Variants of a minibinder against an Hpt domain-containing protein

The binder covers a mostly helical surface of its target, an Hpt domain-containing protein from Verrucomicrobiota, where a hydrophobic patch lies beside small polar residues and scattered charges. All structures and binding outcomes here are computed predictions, not measurements.

Target sequence: MSTDTPIDPEAIENLRALNPDDDDAFLKDIIGIFLEDTPQRIAELKQCLVSYDQPKFTRAAHSIKGSASNLGASLVRSVAEQIEHQSRNSGLGEMEPFIQKLESEFAVAKAELDRIAGL

Starting binder, 67 residues: SRERAQRIAYRQALADAADEPEDSEEVVEEAVENPEEVAEELLASEDFKDNPVQRRLLRRLAEYASQ

The two are predicted to dock like this:
């Protein structure tokens, strides 16, 4: 657990450095946005599978990858990158296991971010 | 440091853009020297309209320059 960090502590310290001396208000704001937006992007991935909207699916995966990078959610970023790459190159076939893995990694990241933000 | 965090934030934003600059390190150095101008330009682009984390980070970087 502590040696397998779902959230890179250096990324958190970089976010703190952007607005120091605010009792982590900026950091908490960023965390809150990520935790609210990511489930919406995942729902969008699922909707795009039903509608066969490959460009929108790929853009949603790209957005999750970028947001996860900013939070240091390395495993979420890694899965989102795989989803983005495969959807861009090979289409939307058999994406459900990737999305399930993304959801699992997000749940782990959320638990740690809740702890960091004192939630 | 704050300057280091700014560089990381801008580097990540540029990597996420649809059309990456030919020399992203020169753009990062420009952003550190002119943070409000570069952040406002990125916020106006379509590249981040669906990425609220990146938009919040860019707004903070622009605010830093005006303080």
């Amino acid at each position: 657990m502590s040696t397998d960090t779902p959230i890179d502590p250096e990324a958190i310290e970089n976010l703190r450095a952007l607005n120091p001396d605010d009792d982590d208000a900026f950091l908490k704001d960023i965390i809150g946005i990520f935790l609210e937006d990511t489930p919406q992007r995942i729902a969008e991935l699922k909707q795009c599978l039903v509608s066969y909207d490959q460009p929108k699916f790929t853009r949603a995966a790209h957005s999750i990858k970028g947001s996860a990078s900013n939070l240091g959610a390395s495993l979420v970023r890694s899965v989102a990158e795989q989803i983005e790459h495969q959807s861009r190159n090979s289409g939307l076939g058999e994406m459900e296991p990737f999305i399930q893995k993304l959801e699992s990694e997000f749940a782990v990241a959320k638990a740690e971010l809740d702890r960091i933000a004192g939630l | 440091s704050r300057e280091r965090a700014q560089r990381i934030a801008y580097r990540q934003a540029l990597a996420d853009a649809a059309d990456e600059p030919e020399d992203s390190e020169e753009v990062v150095e420009e952003a550190v020297e002119n943070p409000e101008e570069v952040a406002e330009e990125l916020l106006a682009s379509e590249d981040f309209k669906d990425n609220p984390v990146q938009r919040r980070l860019l707004r903070r970087l622009a605010e830093y320059a005006s303080q």

At the start, binder helix 1 reaches target Glu10, Asn14, Leu18 and His62, while helix 4 lies over target Phe26, Ile30, Ile33 and Phe34. Each variant carries one or more swaps in the binder and is compared with the baseline, the best design up to that point.

(1) We evaluate p.Asn51Glu. This binder is predicted to bind more strongly than the starting design. Loop residue Asn51 hydrogen-bonds to target Ser67, whereas Glu51 forms a salt bridge with target Arg41 and a hydrogen bond with Ser63. The backbone of binder Asp50 also gains a bond to Arg41. Charge pairing probably accounts for the improvement, and the swap is carried forward.

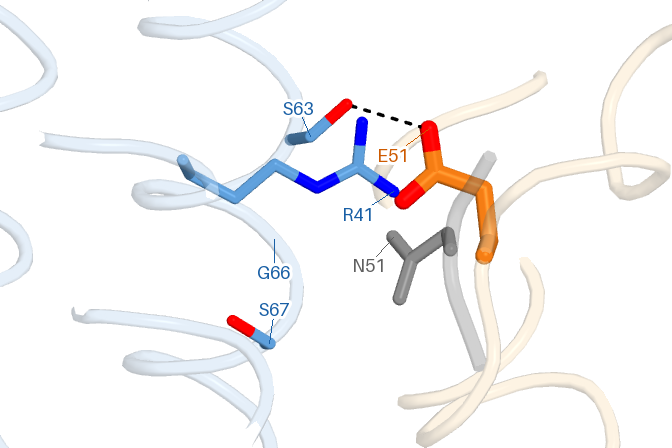
The p.Asn51Glu swap, with the old side chain in gray, the new one in orange, and target Arg41, Ser63, Gly66 and Ser67 in blue. Throughout, dashed lines are the polar contacts of just the one model drawn; a bond that most other predictions lack is treated as absent in the text.

(2) Our model suggests that p.Asp16Ser has little effect on recognition of the target. This helix 1 position keeps its backbone hydrogen bond to target His62 but stops packing against His62 and Gly66. The aspartate side chain therefore seems to contribute little. The baseline is unchanged.

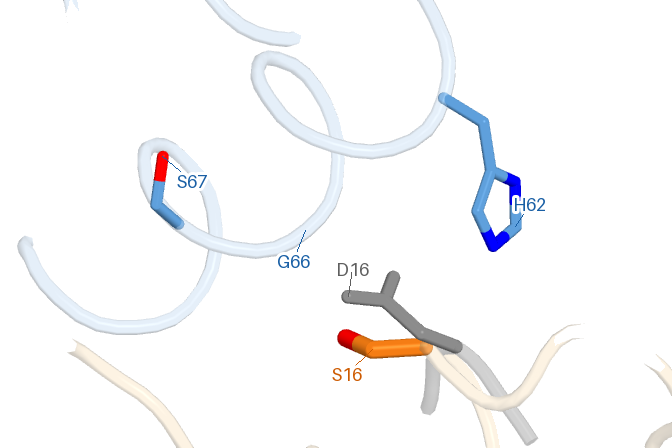
The p.Asp16Ser swap beside target His62, Gly66 and Ser67.

(3) In the p.Gln54Arg/p.Leu57Pro variant, predicted recognition is far poorer than in the baseline. Both original residues only graze the target, Gln54 near target Gly66 and Leu57 near Phe26 and Ile30. The variant cannot be placed reliably, so its contacts are unknown. Proline may disrupt helix 4, although its effect cannot be separated from the arginine's. Neither swap is kept.

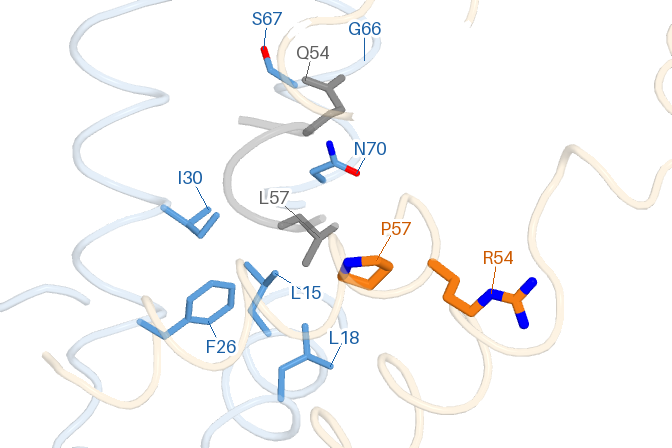
The p.Gln54Arg/p.Leu57Pro variant laid onto the earlier pose, near target Phe26, Ile30, Gly66 and Asn70.

(4) In this binder, p.Ile8Asn/p.Gln12Thr leaves predicted binding about the same. Asn8 rests against target Asn14, as isoleucine does, and adds a hydrogen bond. Thr12 packs against target Asn70, which Gln12 only brushes. New polar contacts on helix 1 may merely repay the cost of displacing water. The baseline stands.

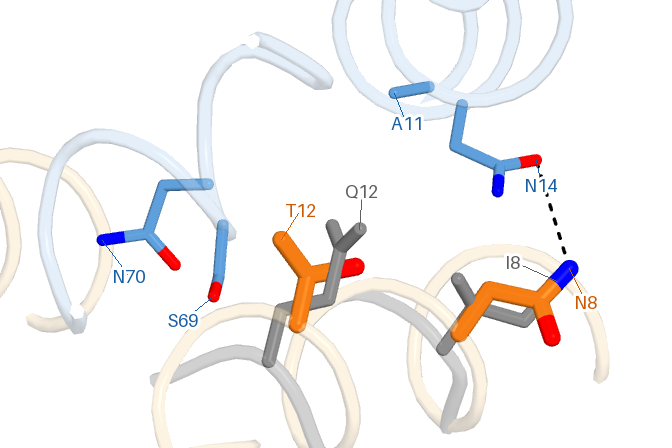
The p.Ile8Asn/p.Gln12Thr swaps with target Asn14, Ser69 and Asn70.

(5) We evaluate p.Asp16Phe, and this binder is expected to bind far more strongly than the baseline. Phe16 retains the backbone bond to target His62 and extends the packing from His62 and Gly66 to Ser63. Glycine has no side chain, so the target helix plausibly offers a shallow shelf that an aromatic ring covers better than a carboxylate. Binder Gln12 also gains a hydrogen bond to the backbone of target Ser69. The swap joins the baseline.

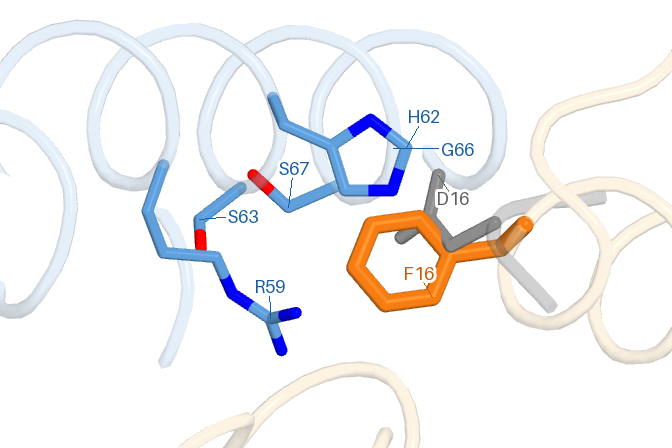
The p.Asp16Phe swap with target Arg59, His62, Ser63, Gly66 and Ser67.

(6) Our model suggests that p.Ser1Ala makes no real difference to recognition. At the binder's N-terminus, either residue makes only glancing contact with target Ala17, so the hydroxyl appears dispensable. The baseline keeps serine.

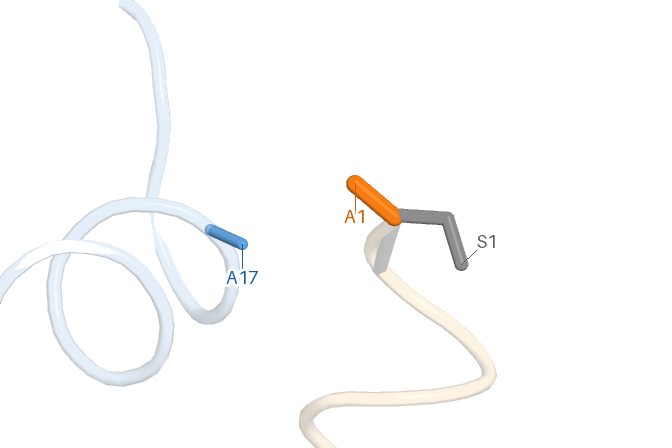
The p.Ser1Ala swap near target Ala17.

(7) In the p.Glu22Ala/p.Leu57Arg variant, computed recognition roughly equals that of the baseline. Loop position 22 loses its hydrogen bond to target Ser69. In helix 4, Leu57 lies against target Phe26, Ile30 and Asn70, whereas Arg57 meets Leu18 and Asn70 and hydrogen-bonds to the latter. Gains and losses may cancel, and neither swap is retained.

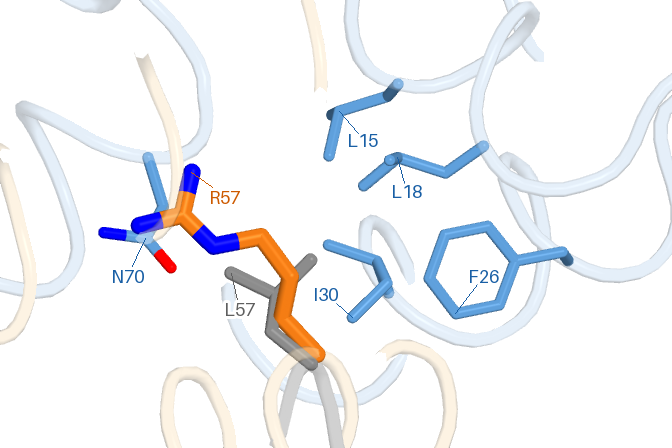
The p.Leu57Arg swap among target Leu18, Phe26, Ile30 and Asn70.

(8) In this binder, p.Phe16Leu/p.Glu51Tyr sharply reduces predicted binding. Leu16 still contacts target His62 and Gly66 but no longer Ser63. Tyr51 packs against target His62 and Ser63, giving up the glutamate's salt bridges to Arg41 and Arg59 and its hydrogen bond to Ser63. Reduced coverage and lost charge pairing could each contribute. Both swaps are discarded.

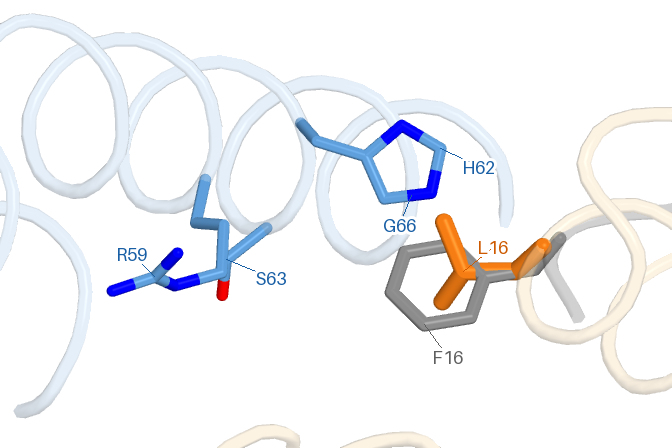
The p.Phe16Leu swap with target Arg59, His62, Ser63 and Gly66.

(9) We evaluate p.Ala5Glu/p.Pro52Met. Modelled binding is far weaker than the baseline's. Ala5 in helix 1 sits against target Asn14 and Leu18, and Pro52 at the start of helix 4 against Ile33 and Asp37. No dependable bound arrangement emerges for the variant. Either longer side chain could crowd the interface, and glutamate would bring charge close to a leucine. The pair is dropped.

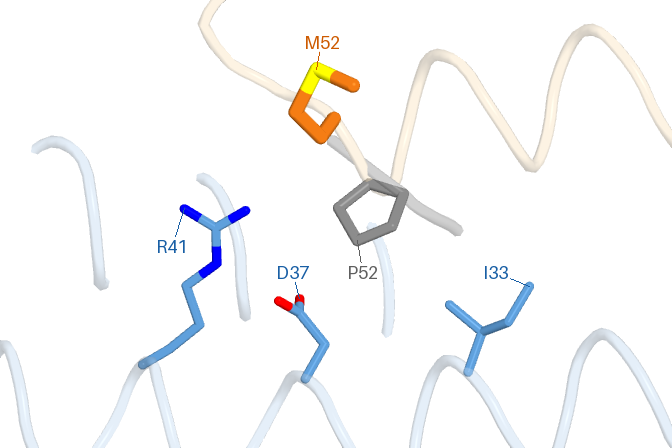
The p.Pro52Met swap, laid onto the earlier pose, with target Ile33, Asp37 and Arg41.

(10) Our model suggests that p.Leu43Ile leaves recognition essentially unaffected. Neither side chain at this helix 3 position contacts the target consistently, and their similar size and hydrophobicity probably preserve the fold. Leucine stays.

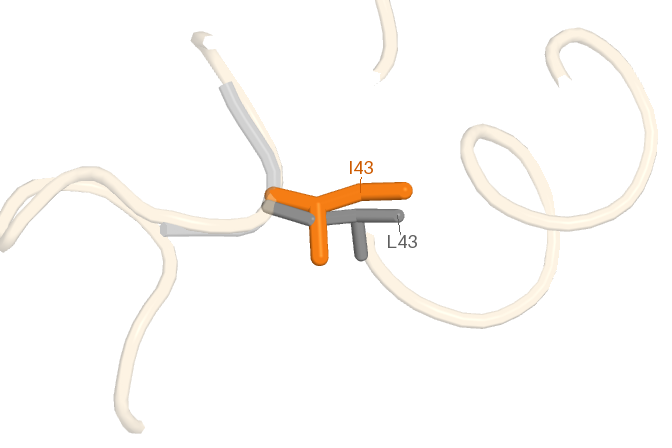
The p.Leu43Ile swap, with no target residue close enough to draw.

(11) In the p.Arg2Val variant, predicted recognition is on a par with the baseline. Both residues only skim target Ala17 from the start of helix 1. A salt bridge between binder Asp19 and target Lys65 disappears without evident cost. The swap is not adopted.

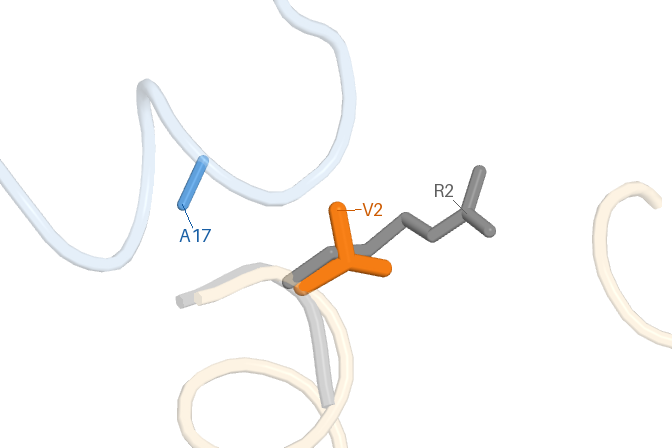
The p.Arg2Val swap near target Ala17.

(12) In this binder, p.Asp23Val/p.Val32Met boosts predicted binding. Neither loop position 23 nor position 32 in helix 2 has a lasting target contact before or after, and binder Val53 loses its packing against target Asn70. The contacts do not explain the gain, and neither swap can be credited alone. Both are carried forward.

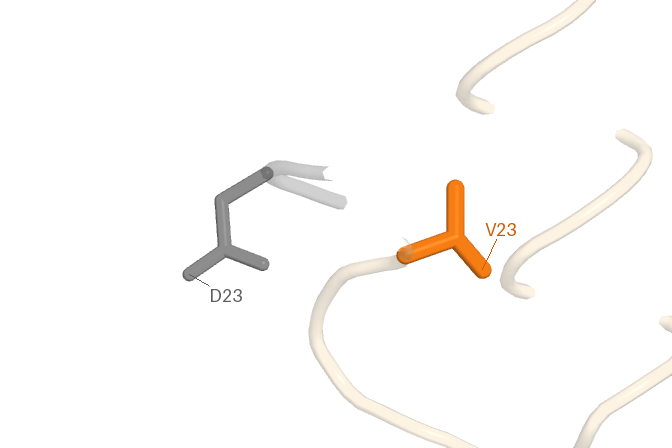
The p.Asp23Val swap, with the old binder laid onto the new pose and no target residue close enough to draw.

(13) We evaluate p.Phe16Asp/p.Arg60Tyr. This binder is predicted to bind far more weakly than the baseline. Asp16 adds a hydrogen bond to target His62 but loses the ring's packing against Ser63 and Gly66. Tyr60 in helix 4 preserves the arginine's contacts with target Leu18, Asn19 and Phe26, except for the hydrogen bond to Asn19. Variant 5 points to the missing phenylalanine as a likely cause, while the tyrosine's effect remains unresolved. Neither swap is kept.

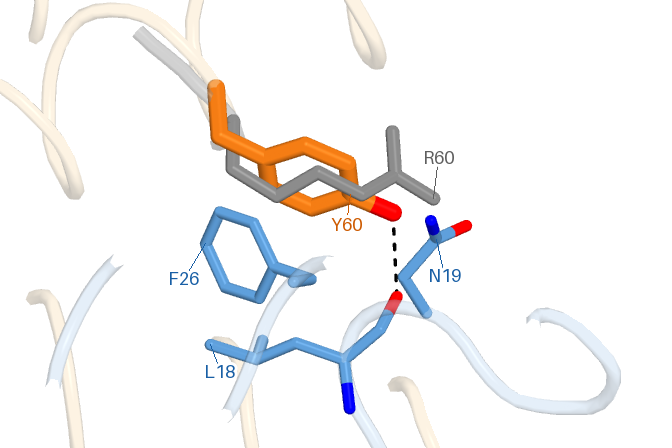
The p.Arg60Tyr swap with target Leu18, Asn19 and Phe26.

(14) Our model suggests that p.Gln12Phe/p.Glu22Asp hardly affects recognition. Phe12 replaces the glutamine's hydrogen bonds to target Ser69 and Asn70 with packing against the same residues, apparently an even trade. Position 22 has no persistent target contact in either design. The baseline remains.

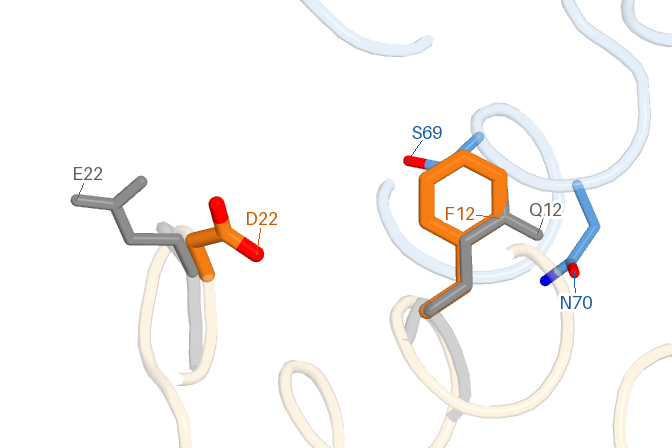
The p.Gln12Phe/p.Glu22Asp swaps with target Ser69 and Asn70.

(15) In the p.Phe16Thr variant, modelled recognition is poorer than in the baseline. Threonine scarcely reaches target His62 and Gly66, losing both the ring's packing and the backbone hydrogen bond. Binder Asp47 and Glu51 also lose their links to target Arg59. A short, branched side chain seems unable to cover this surface, and Phe16 stays.

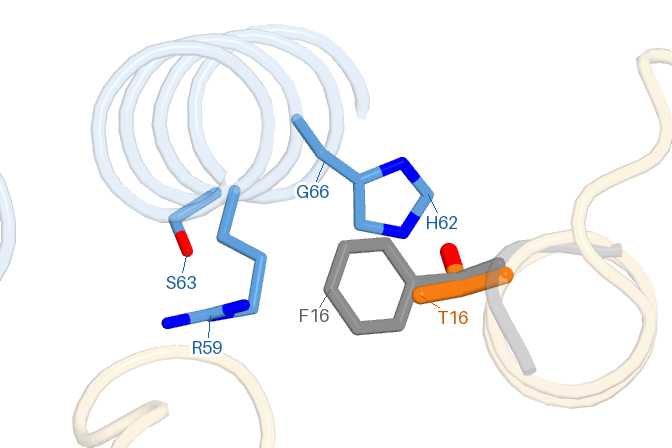
The p.Phe16Thr swap with target Arg59, His62, Ser63 and Gly66.

(16) In this binder, p.Asp19Gly/p.Val53Ile does not appreciably alter predicted binding. Loop position 19 gives up packing against target His62 and a salt bridge to Arg88, but also sheds a likely repulsion from Glu84. Ile53 in helix 4 keeps the valine's contacts with target Ile33, Phe34 and Ser67 and adds Asn70. These effects may balance, and neither swap is adopted.

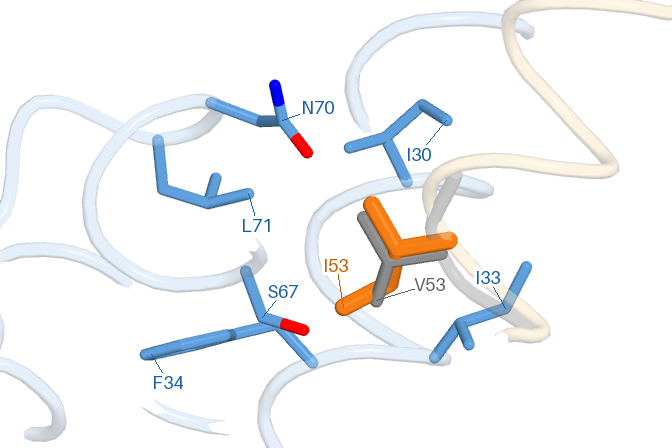
The p.Val53Ile swap among target Ile33, Phe34, Ser67 and Asn70.

The best design overall is variant 12, which carries p.Asp16Phe/p.Asp23Val/p.Val32Met/p.Asn51Glu. It is predicted to bind far better than the starting design, and its interface is modelled with confidence.

Final binder: SRERAQRIAYRQALAFAADEPEVSEEVVEEAMENPEEVAEELLASEDFKDEPVQRRLLRRLAEYASQ

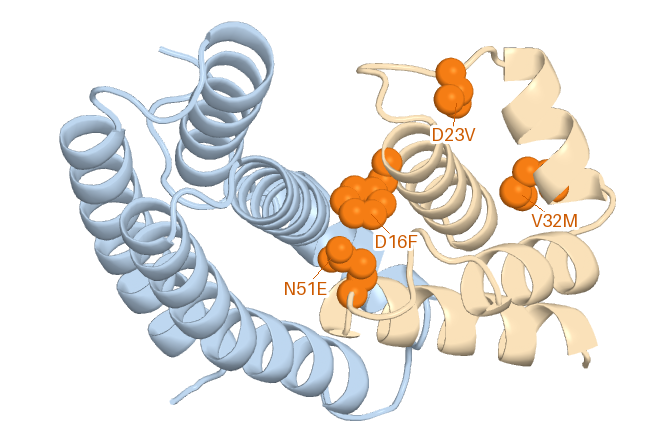
The whole final complex, with the target in pale blue, the binder in pale orange and the side chains that differ from the start as orange spheres.

Against this target, the predictions favor phenylalanine at binder position 16, covering target His62, Ser63 and Gly66, and glutamate at position 51, pairing with target Arg41 and Arg59. Binder Pro52, Val53, Arg56, Leu57 and Arg60 cover the hydrophobic patch, with the arginines also bonding to target Asp29 and Asn19, while the small binder Ala5 fits against target Asn14 and Leu18. Binder Val23 and Met32 are favored as a pair, for reasons the contacts leave open.

Binder positions 1, 2 and 43 tolerate the single swaps tried, and positions 8, 12, 19, 22, 53 and 57 tolerate certain paired ones. The predictions disfavor short polar residues at position 16. With less certainty, because the evidence comes from paired swaps, they also argue against proline at 57, loss of the negative charge at 51, and longer side chains at 5 and 52.